The target was glutathione S-transferase GST-6.0 from Pseudomonadota.

Target sequence: MATDRRVTFFHAPNTRSSGVLVLLEELQAEYDLHLLRFATGEQRGSDYLDVNPMGKVPAIRHGDAVITEQAAVYMYLAELYPEQSLAPPPGDPRRGPYLRWMVYYGSCVEPAVVDKSLGRDGAERSRSPYGDYESVIWTIDRHWAQNPGPWWLGESFTAADALWGNAMHFLTHFKLIPPTPAITAYVTRFRERESVARALARDAEFARQLSG

Starting nanobody, numbered sequentially along the chain: EVQLLESGGGEVQPGGSLRLSCAASGFTLDADFSSWYRQAPGKQREWVSTIWDDGVTSYAESVKGRFTISRDNAKNTLYLQMSSLRAEDTAVYYCAKIVLELSIDWFEFGGKLYWGQGTLVTVKP

The predicted pose of the binder on its target:
Amino acid sequence: MATDRRVTFFHAPNTRSSGVLVLLEELQAEYDLHLLRFATGEQRGSDYLDVNPMGKVPAIRHGDAVITEQAAVYMYLAELYPEQSLAPPPGDPRRGPYLRWMVYYGSCVEPAVVDKSLGRDGAERSRSPYGDYESVIWTIDRHWAQNPGPWWLGESFTAADALWGNAMHFLTHFKLIPPTPAITAYVTRFRERESVARALARDAEFARQLSG
Amino acid sequence: EVQLLESGGGEVQPGGSLRLSCAASGFTLDADFSSWYRQAPGKQREWVSTIWDDGVTSYAESVKGRFTISRDNAKNTLYLQMSSLRAEDTAVYYCAKIVLELSIDWFEFGGKLYWGQGTLVTVKP
């Protein structure tokens, strides 16, 4: 009996879920695609809310399991393909940092960036579980000062880079975070990967399909 | 009206060179990213090359070292310099532009995709 790793991927082109496409390319994964029409509000319709009550992408279904939340999707997929070595396994000294950075983006970076982008005053640091925008930027900059790369966790590309590379690409593009020299260099390295170019190509084709 | 118009296609001998152009109107090419694609007879459209707003370029493995993508912001024109052409490069070449958008109401990213009409490149057998 073969292990079935095939997932259904719930996706909208040119969104945060595009980083999952990068990961799927790096994993050489097989998957079924469920494209959502954001223009008609399909992500808020009852059919999709039965899959993800938050109405967000990415999400995957694997057999009877539904995995939502960006970081969980990345980590789940990378562990389905252990031969590709994109998830530090239990016992690996990189495992703790890997888990920390996979969680940190959604728990701290996005909330702080959203607050800033909407003109909201940040909560006092002692009262905010995600700190504030300046703390998030400082934490990212300090990470690069202590880790010369080329990738987020060191010498090897991991699922953390599919998440953080895509995130840094979009956040700098929309001027939501400062394009410091370290972030700029990282985004440059990320964009040079063939998996990124192939993910862009798939998204362009998906966007064309949704226009028809 | 947003338009992309490719030109510069034609017939060429194996080993020859061509320069494709894509003139944009209705938006600027210096933001987001722009790409070349190609579609050989009976094949699916395939990605060839991308240039990002910061000037970073990437290429499909089949064209690396032979094709160069570039952009002239003053002329609002995307280029593909093709050299060492082979019979398998015969295709209709399309430029494409993705304009990324941020919906602040939902904090979601999206995009609009624009295609040109294509220009035919034929490499003689």

All structures and outcomes described here were computationally predicted, and none was measured.

## Candidate 1: L100W/F109I

Both mutations lay in the binder's CDR3, where L100 and F109 rested against target F170 and F174, and L100 also met H173. The predicted affinity conferred by L100W/F109I trailed that of the parent, here the starting design. No reliable binding pose emerged. Losing the ring at 109 may have weakened aromatic packing, although the two effects could not be separated.

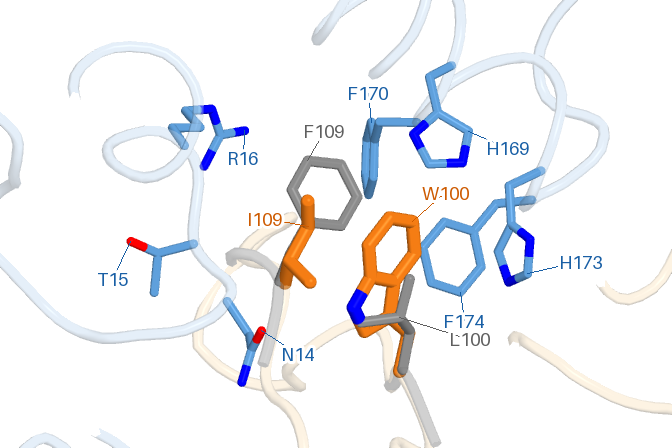
L100W/F109I beside target F170, H173 and F174, with old side chains in gray, new ones in orange and target residues in blue. Here and below, any dashes link polar atoms that lie close in one sampled model; the text counts only contacts that most of the models share.

## Candidate 2: D32L/L100I

In CDR1, D32 hydrogen-bonded to target H173, which binder L100 also touched. D32L/L100I appeared detrimental to predicted binding, and the parent was retained. The complex could not be modelled with confidence. A leucine side chain cannot supply the hydrogen bond, and the branching of isoleucine may also have fitted poorly.

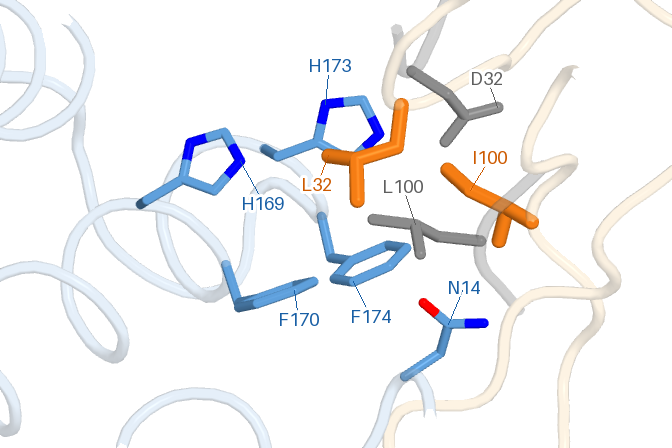
D32L/L100I near target H169, F170, H173 and F174.

## Candidate 3: W106D/G110I

Within CDR3, W106 only grazed target Q43, R44 and K56, while G110 shared a backbone hydrogen bond with target N14. Introduced into the parent, W106D/G110I produced a gain in predicted binding and was carried forward.

D106 formed a salt bridge with target R44 and a backbone hydrogen bond to K56. I110 lay against target F38, and binder G111 took over the bond to N14. An acid plausibly suited this basic patch better than tryptophan, though the added packing may have contributed too.

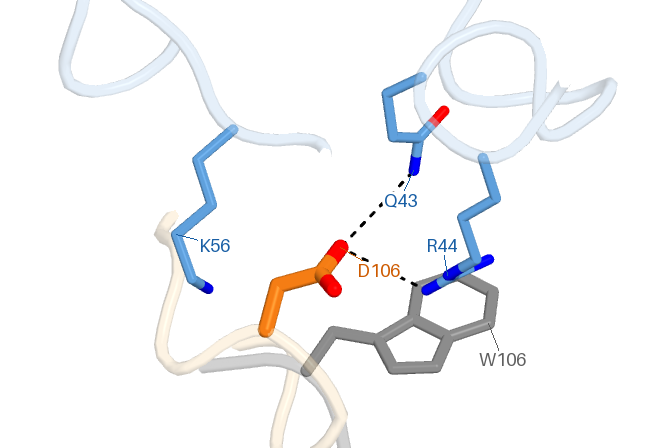
W106D beside target Q43, R44 and K56.

## Candidate 4: D54Y/L102V

D54 in CDR2 formed a salt bridge with target R191, and L102 in CDR3 contacted target F174 and L176. With D54Y/L102V, predicted affinity worsened sharply. No dependable pose was obtained, perhaps because the pair both removed a complementary charge and shortened a hydrophobic side chain.

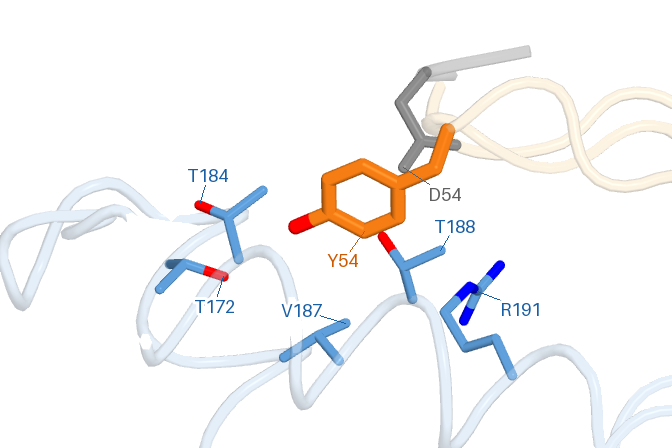
D54Y near target T188 and R191.

## Candidate 5: W52F/F109Y

W52 in CDR2 lay against target H169 and R191, while binder F109 touched target N14, T15, R16, F170 and F174. Under W52F/F109Y, modelled binding was essentially unaffected, and the parent was kept. F52 preserved both contacts and reached target L200, whereas Y109 retained R16, F170 and F174. The replacement rings apparently did much the same work as the originals.

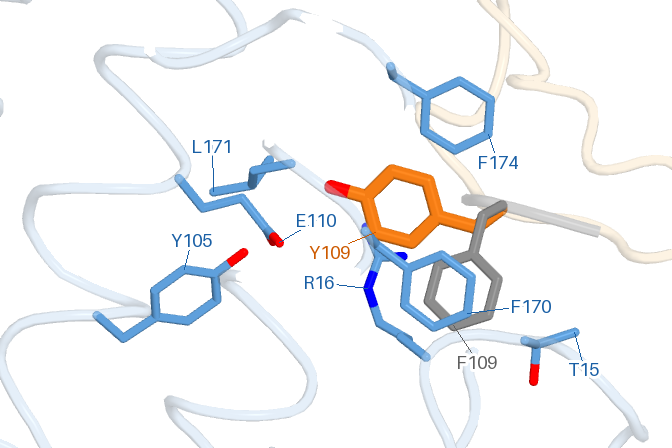
F109Y among target R16, F170 and F174.

## Candidate 6: W52A/F107R

Binder W52 contacted target H169 and R191. In CDR3, F107 made a backbone hydrogen bond to target R16 and nestled against E110, V114 and L176. Computed against the parent, W52A/F107R was strongly negative for binding. The nanobody could not be placed reliably. Alanine probably left a packing gap, and arginine may have brought charge into a largely nonpolar site.

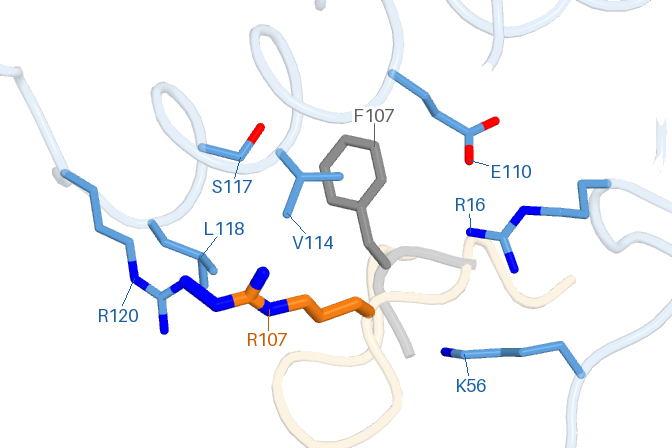
F107R near target R16, E110 and V114.

## Candidate 7: D53Y/F107Y

Tyrosine replaced both D53, a CDR2 salt-bridge partner of target R191, and F107, whose ring met target E110, V114 and L176. The predicted affinity conferred by D53Y/F107Y fell far below that of the parent. With no trustworthy pose, the cause remained open between the lost charge, a poorly accommodated hydroxyl at 107, or both.

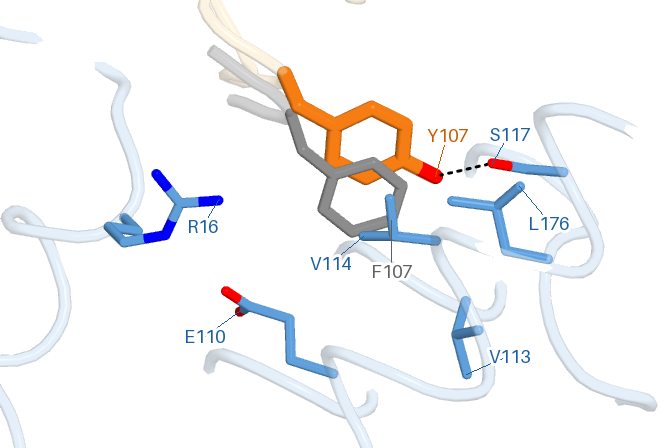
F107Y beside target E110, V113, V114 and L176.

## Candidate 8: D32E/F33N

These adjacent CDR1 residues had different partners, with D32 bonded to target H173 and F33 resting on target L200. D32E/F33N appeared highly beneficial to predicted binding, and this candidate became the parent.

E32 hydrogen-bonded to target H169 while still touching H173, and N33 remained against L200. Elsewhere, binder D54 and V56 gained packing with target R191, and framework K64 formed a salt bridge with target E194. A smaller residue at 33 may have let the binder settle more favorably, but neither mutation was tested alone.

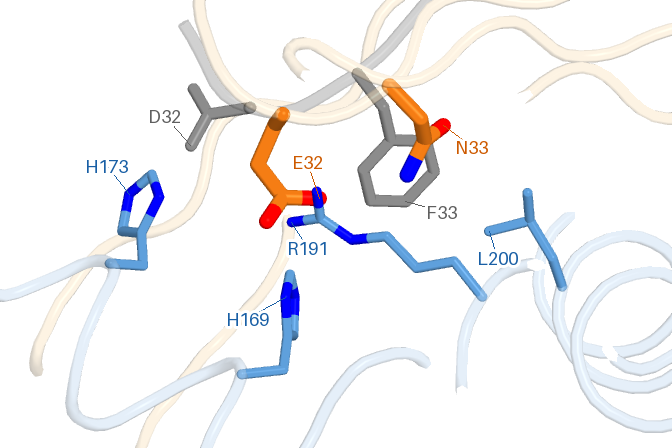
D32E/F33N with target H169, H173, R191 and L200.

## Candidate 9: W52Y/V56W

In CDR2, W52 contacted target H169 and R191, and V56 contacted target R191 and E192. Introduced into the parent, W52Y/V56W produced a large loss in predicted binding. The model gave no convincing complex. Tryptophan may have crowded the space that valine occupied, or the hydroxyl at 52 may have been unfavorable where phenylalanine had been tolerated.

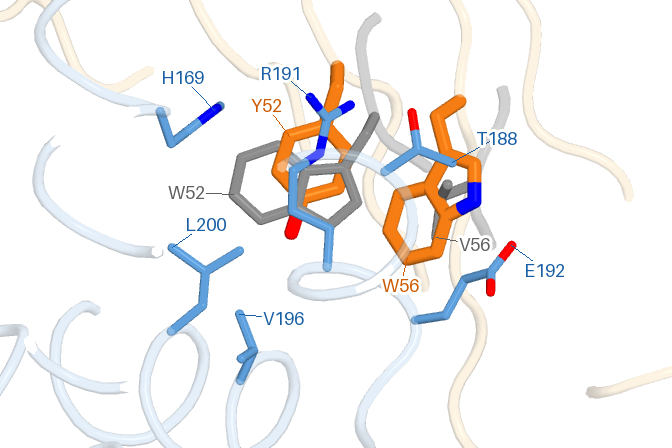
W52Y/V56W near target H169, R191 and E192.

## Candidate 10: T50F/I98D

T50 in CDR2 touched target L200, and I98 in CDR3 touched target N14. With T50F/I98D, expected affinity worsened greatly. The binding arrangement was left uncertain. Excess bulk at 50 and the cost of partly burying a carboxylate at 98 were both plausible causes.

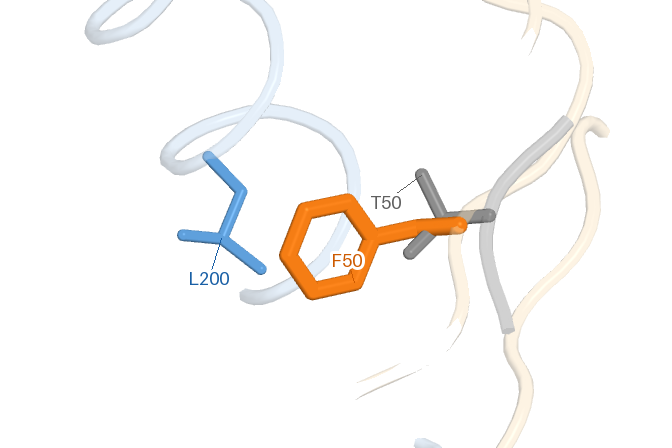
T50F beside target L200.

## Candidate 11: W52Y/G111S

Binder W52 rested on target H169 and R191, while G111 in CDR3 held the backbone hydrogen bond to target N14. Under W52Y/G111S, predicted binding was much worse, with no reliable pose. A second loss involving Y52 cast suspicion on that residue, although serine could also have restricted a loop conformation available to glycine.

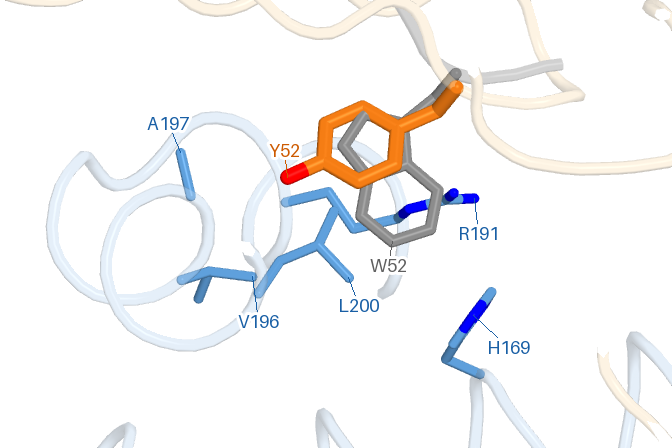
W52Y near target H169, R191 and L200.

## Candidate 12: D53K/D106G

Binder D53 and D106 formed salt bridges with target R191 and R44, respectively. Computed against the parent, D53K/D106G was markedly negative for binding. No well-defined complex resulted. The loss was probably electrostatic, since both acids were removed and lysine would place a positive charge near R191.

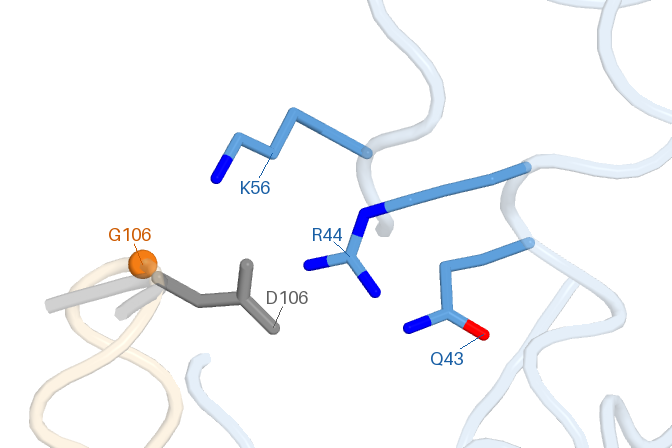
D106G beside target Q43, R44 and K56.

## Candidate 13: E32D/L100W

Binder E32 hydrogen-bonded to target H169, and L100 lay against target F170, H173 and F174. The predicted affinity conferred by E32D/L100W exceeded that of the parent, and both mutations were carried forward.

The restored D32 bonded to both H169 and H173, while W100 kept leucine's contacts and added target N14. The broad indole ring may have covered this aromatic patch more fully, alongside the extra hydrogen bond from D32. The result suggested that the loss in candidate 1 arose from F109I or from the different sequence background.

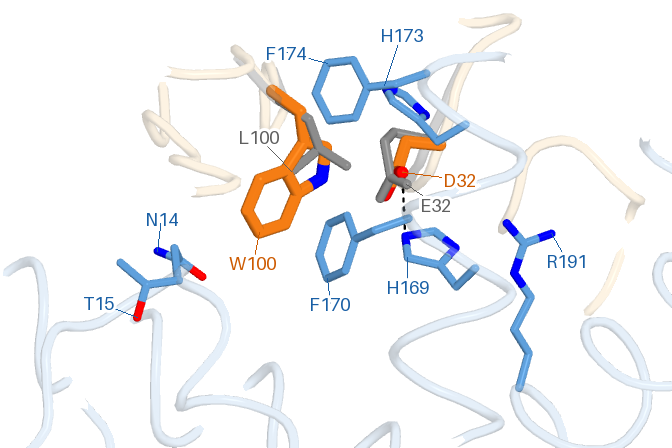
E32D/L100W with target N14, H169, F170, H173 and F174.

## Candidate 14: N33Y/G111S

In the new parent, N33 scarcely reached target L200, and G111 retained its backbone bond to target N14. N33Y/G111S appeared severely detrimental to predicted binding.

Y33 packed against L200 and S111 hydrogen-bonded to N14, but other contacts suffered. Binder D32 lost its bond to target H169, W100 shifted its packing from target N14 to H169, and E108 lost its bond to the backbone of target R16. Framework E61 also approached the like-charged target E194. Either mutation may have displaced the binder, and a penalty for a ring at 33 would agree with candidate 8.

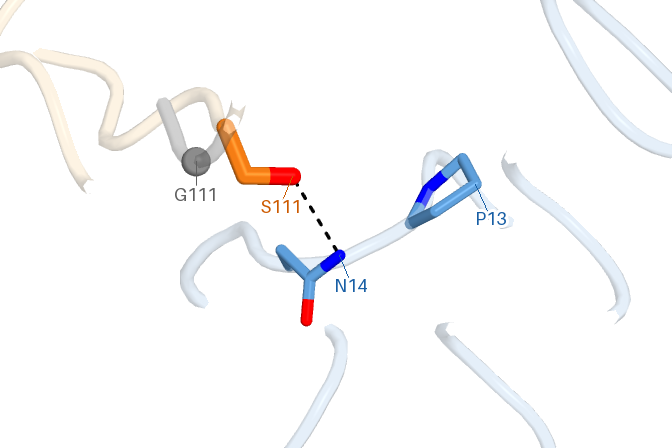
G111S beside target P13 and N14.

## Candidate 15: D54G/F107M

Binder D54 engaged target T188 and R191, while F107 packed against target E110, V113, V114 and L176. Introduced into the parent, D54G/F107M produced a loss in modelled binding. G54 made no persistent contact, and M107 kept the backbone bond to target R16 but packed only against V114. New contacts from binder D53 and F109 apparently did not offset the missing salt bridge and ring.

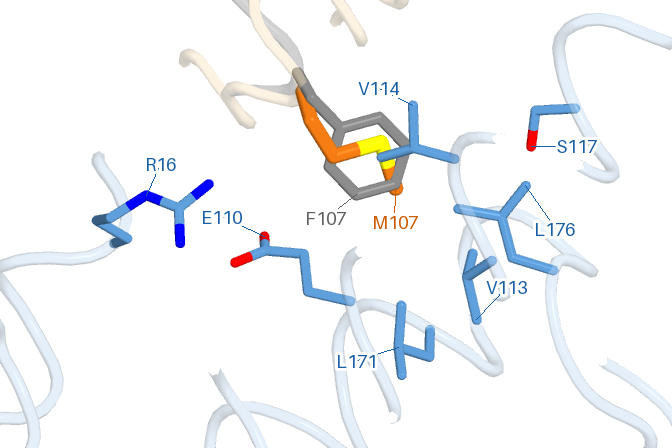
F107M among target R16, E110, V113, V114 and L176.

## Candidate 16: F109Y/I110L

In CDR3, F109 contacted target F170 and F174, whereas I110 now only brushed target N14. With F109Y/I110L, predicted affinity was roughly maintained, and the parent was kept. Y109 preserved the aromatic contacts and added target R16, while L110 skimmed N14 and T15. As in candidate 5, tyrosine seemed an adequate substitute at 109.

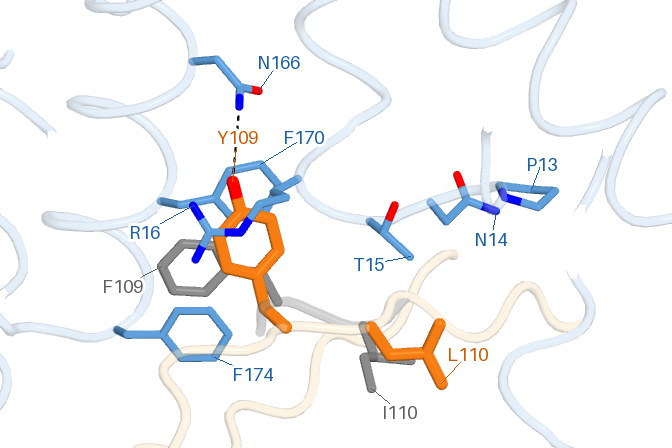
F109Y/I110L near target N14, T15, R16, F170 and F174.

## The resulting design and the target's preferences

Candidate 13 was the best overall. It differed from the start by F33N/L100W/W106D/G110I and had far better predicted binding, with a confidently modelled interface.

Final sequence: EVQLLESGGGEVQPGGSLRLSCAASGFTLDADNSSWYRQAPGKQREWVSTIWDDGVTSYAESVKGRFTISRDNAKNTLYLQMSSLRAEDTAVYYCAKIVWELSIDDFEFIGKLYWGQGTLVTVKP

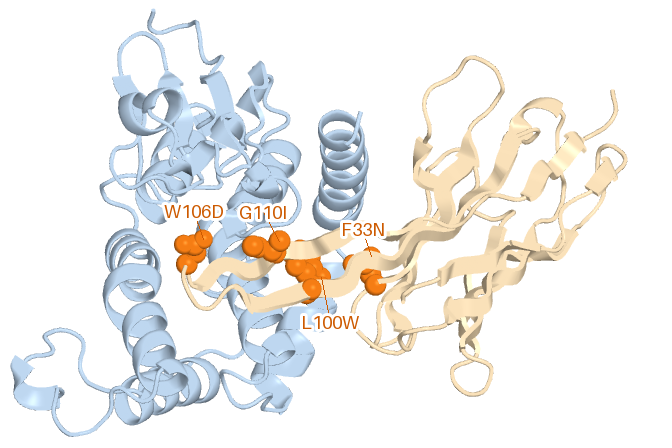
The final complex, with the target in pale blue, the binder in pale orange and side chains that differ from the start as orange spheres.

Because mutations came in pairs, preferences at single positions remained inferences. The predictions favored acids facing the target's arginines, with binder D53 and D54 at R191 and D106 at R44. They also favored an acid at binder position 32, able to hydrogen-bond to target H169 or H173.

Aromatic residues carried much of the modelled packing. Binder W100 and F109 covered target F170 and F174, F107 occupied the site around target V114 and L176, and W52 lay against target H169 and R191. Phenylalanine at 52 and tyrosine at 109 appeared tolerable. Around these anchors, the predictions favored a compact polar asparagine at 33, isoleucine or leucine at 110, and glycine at 111 bonding through its backbone to target N14.

The predictions disfavored candidates that removed these acids, stripped the ring from 52, 107 or 109, or placed tyrosine at 52 or 107. Added bulk at binder positions 33, 50, 56 or 111, a charge at 98 and a shorter side chain at 102 likewise accompanied weaker predicted binding.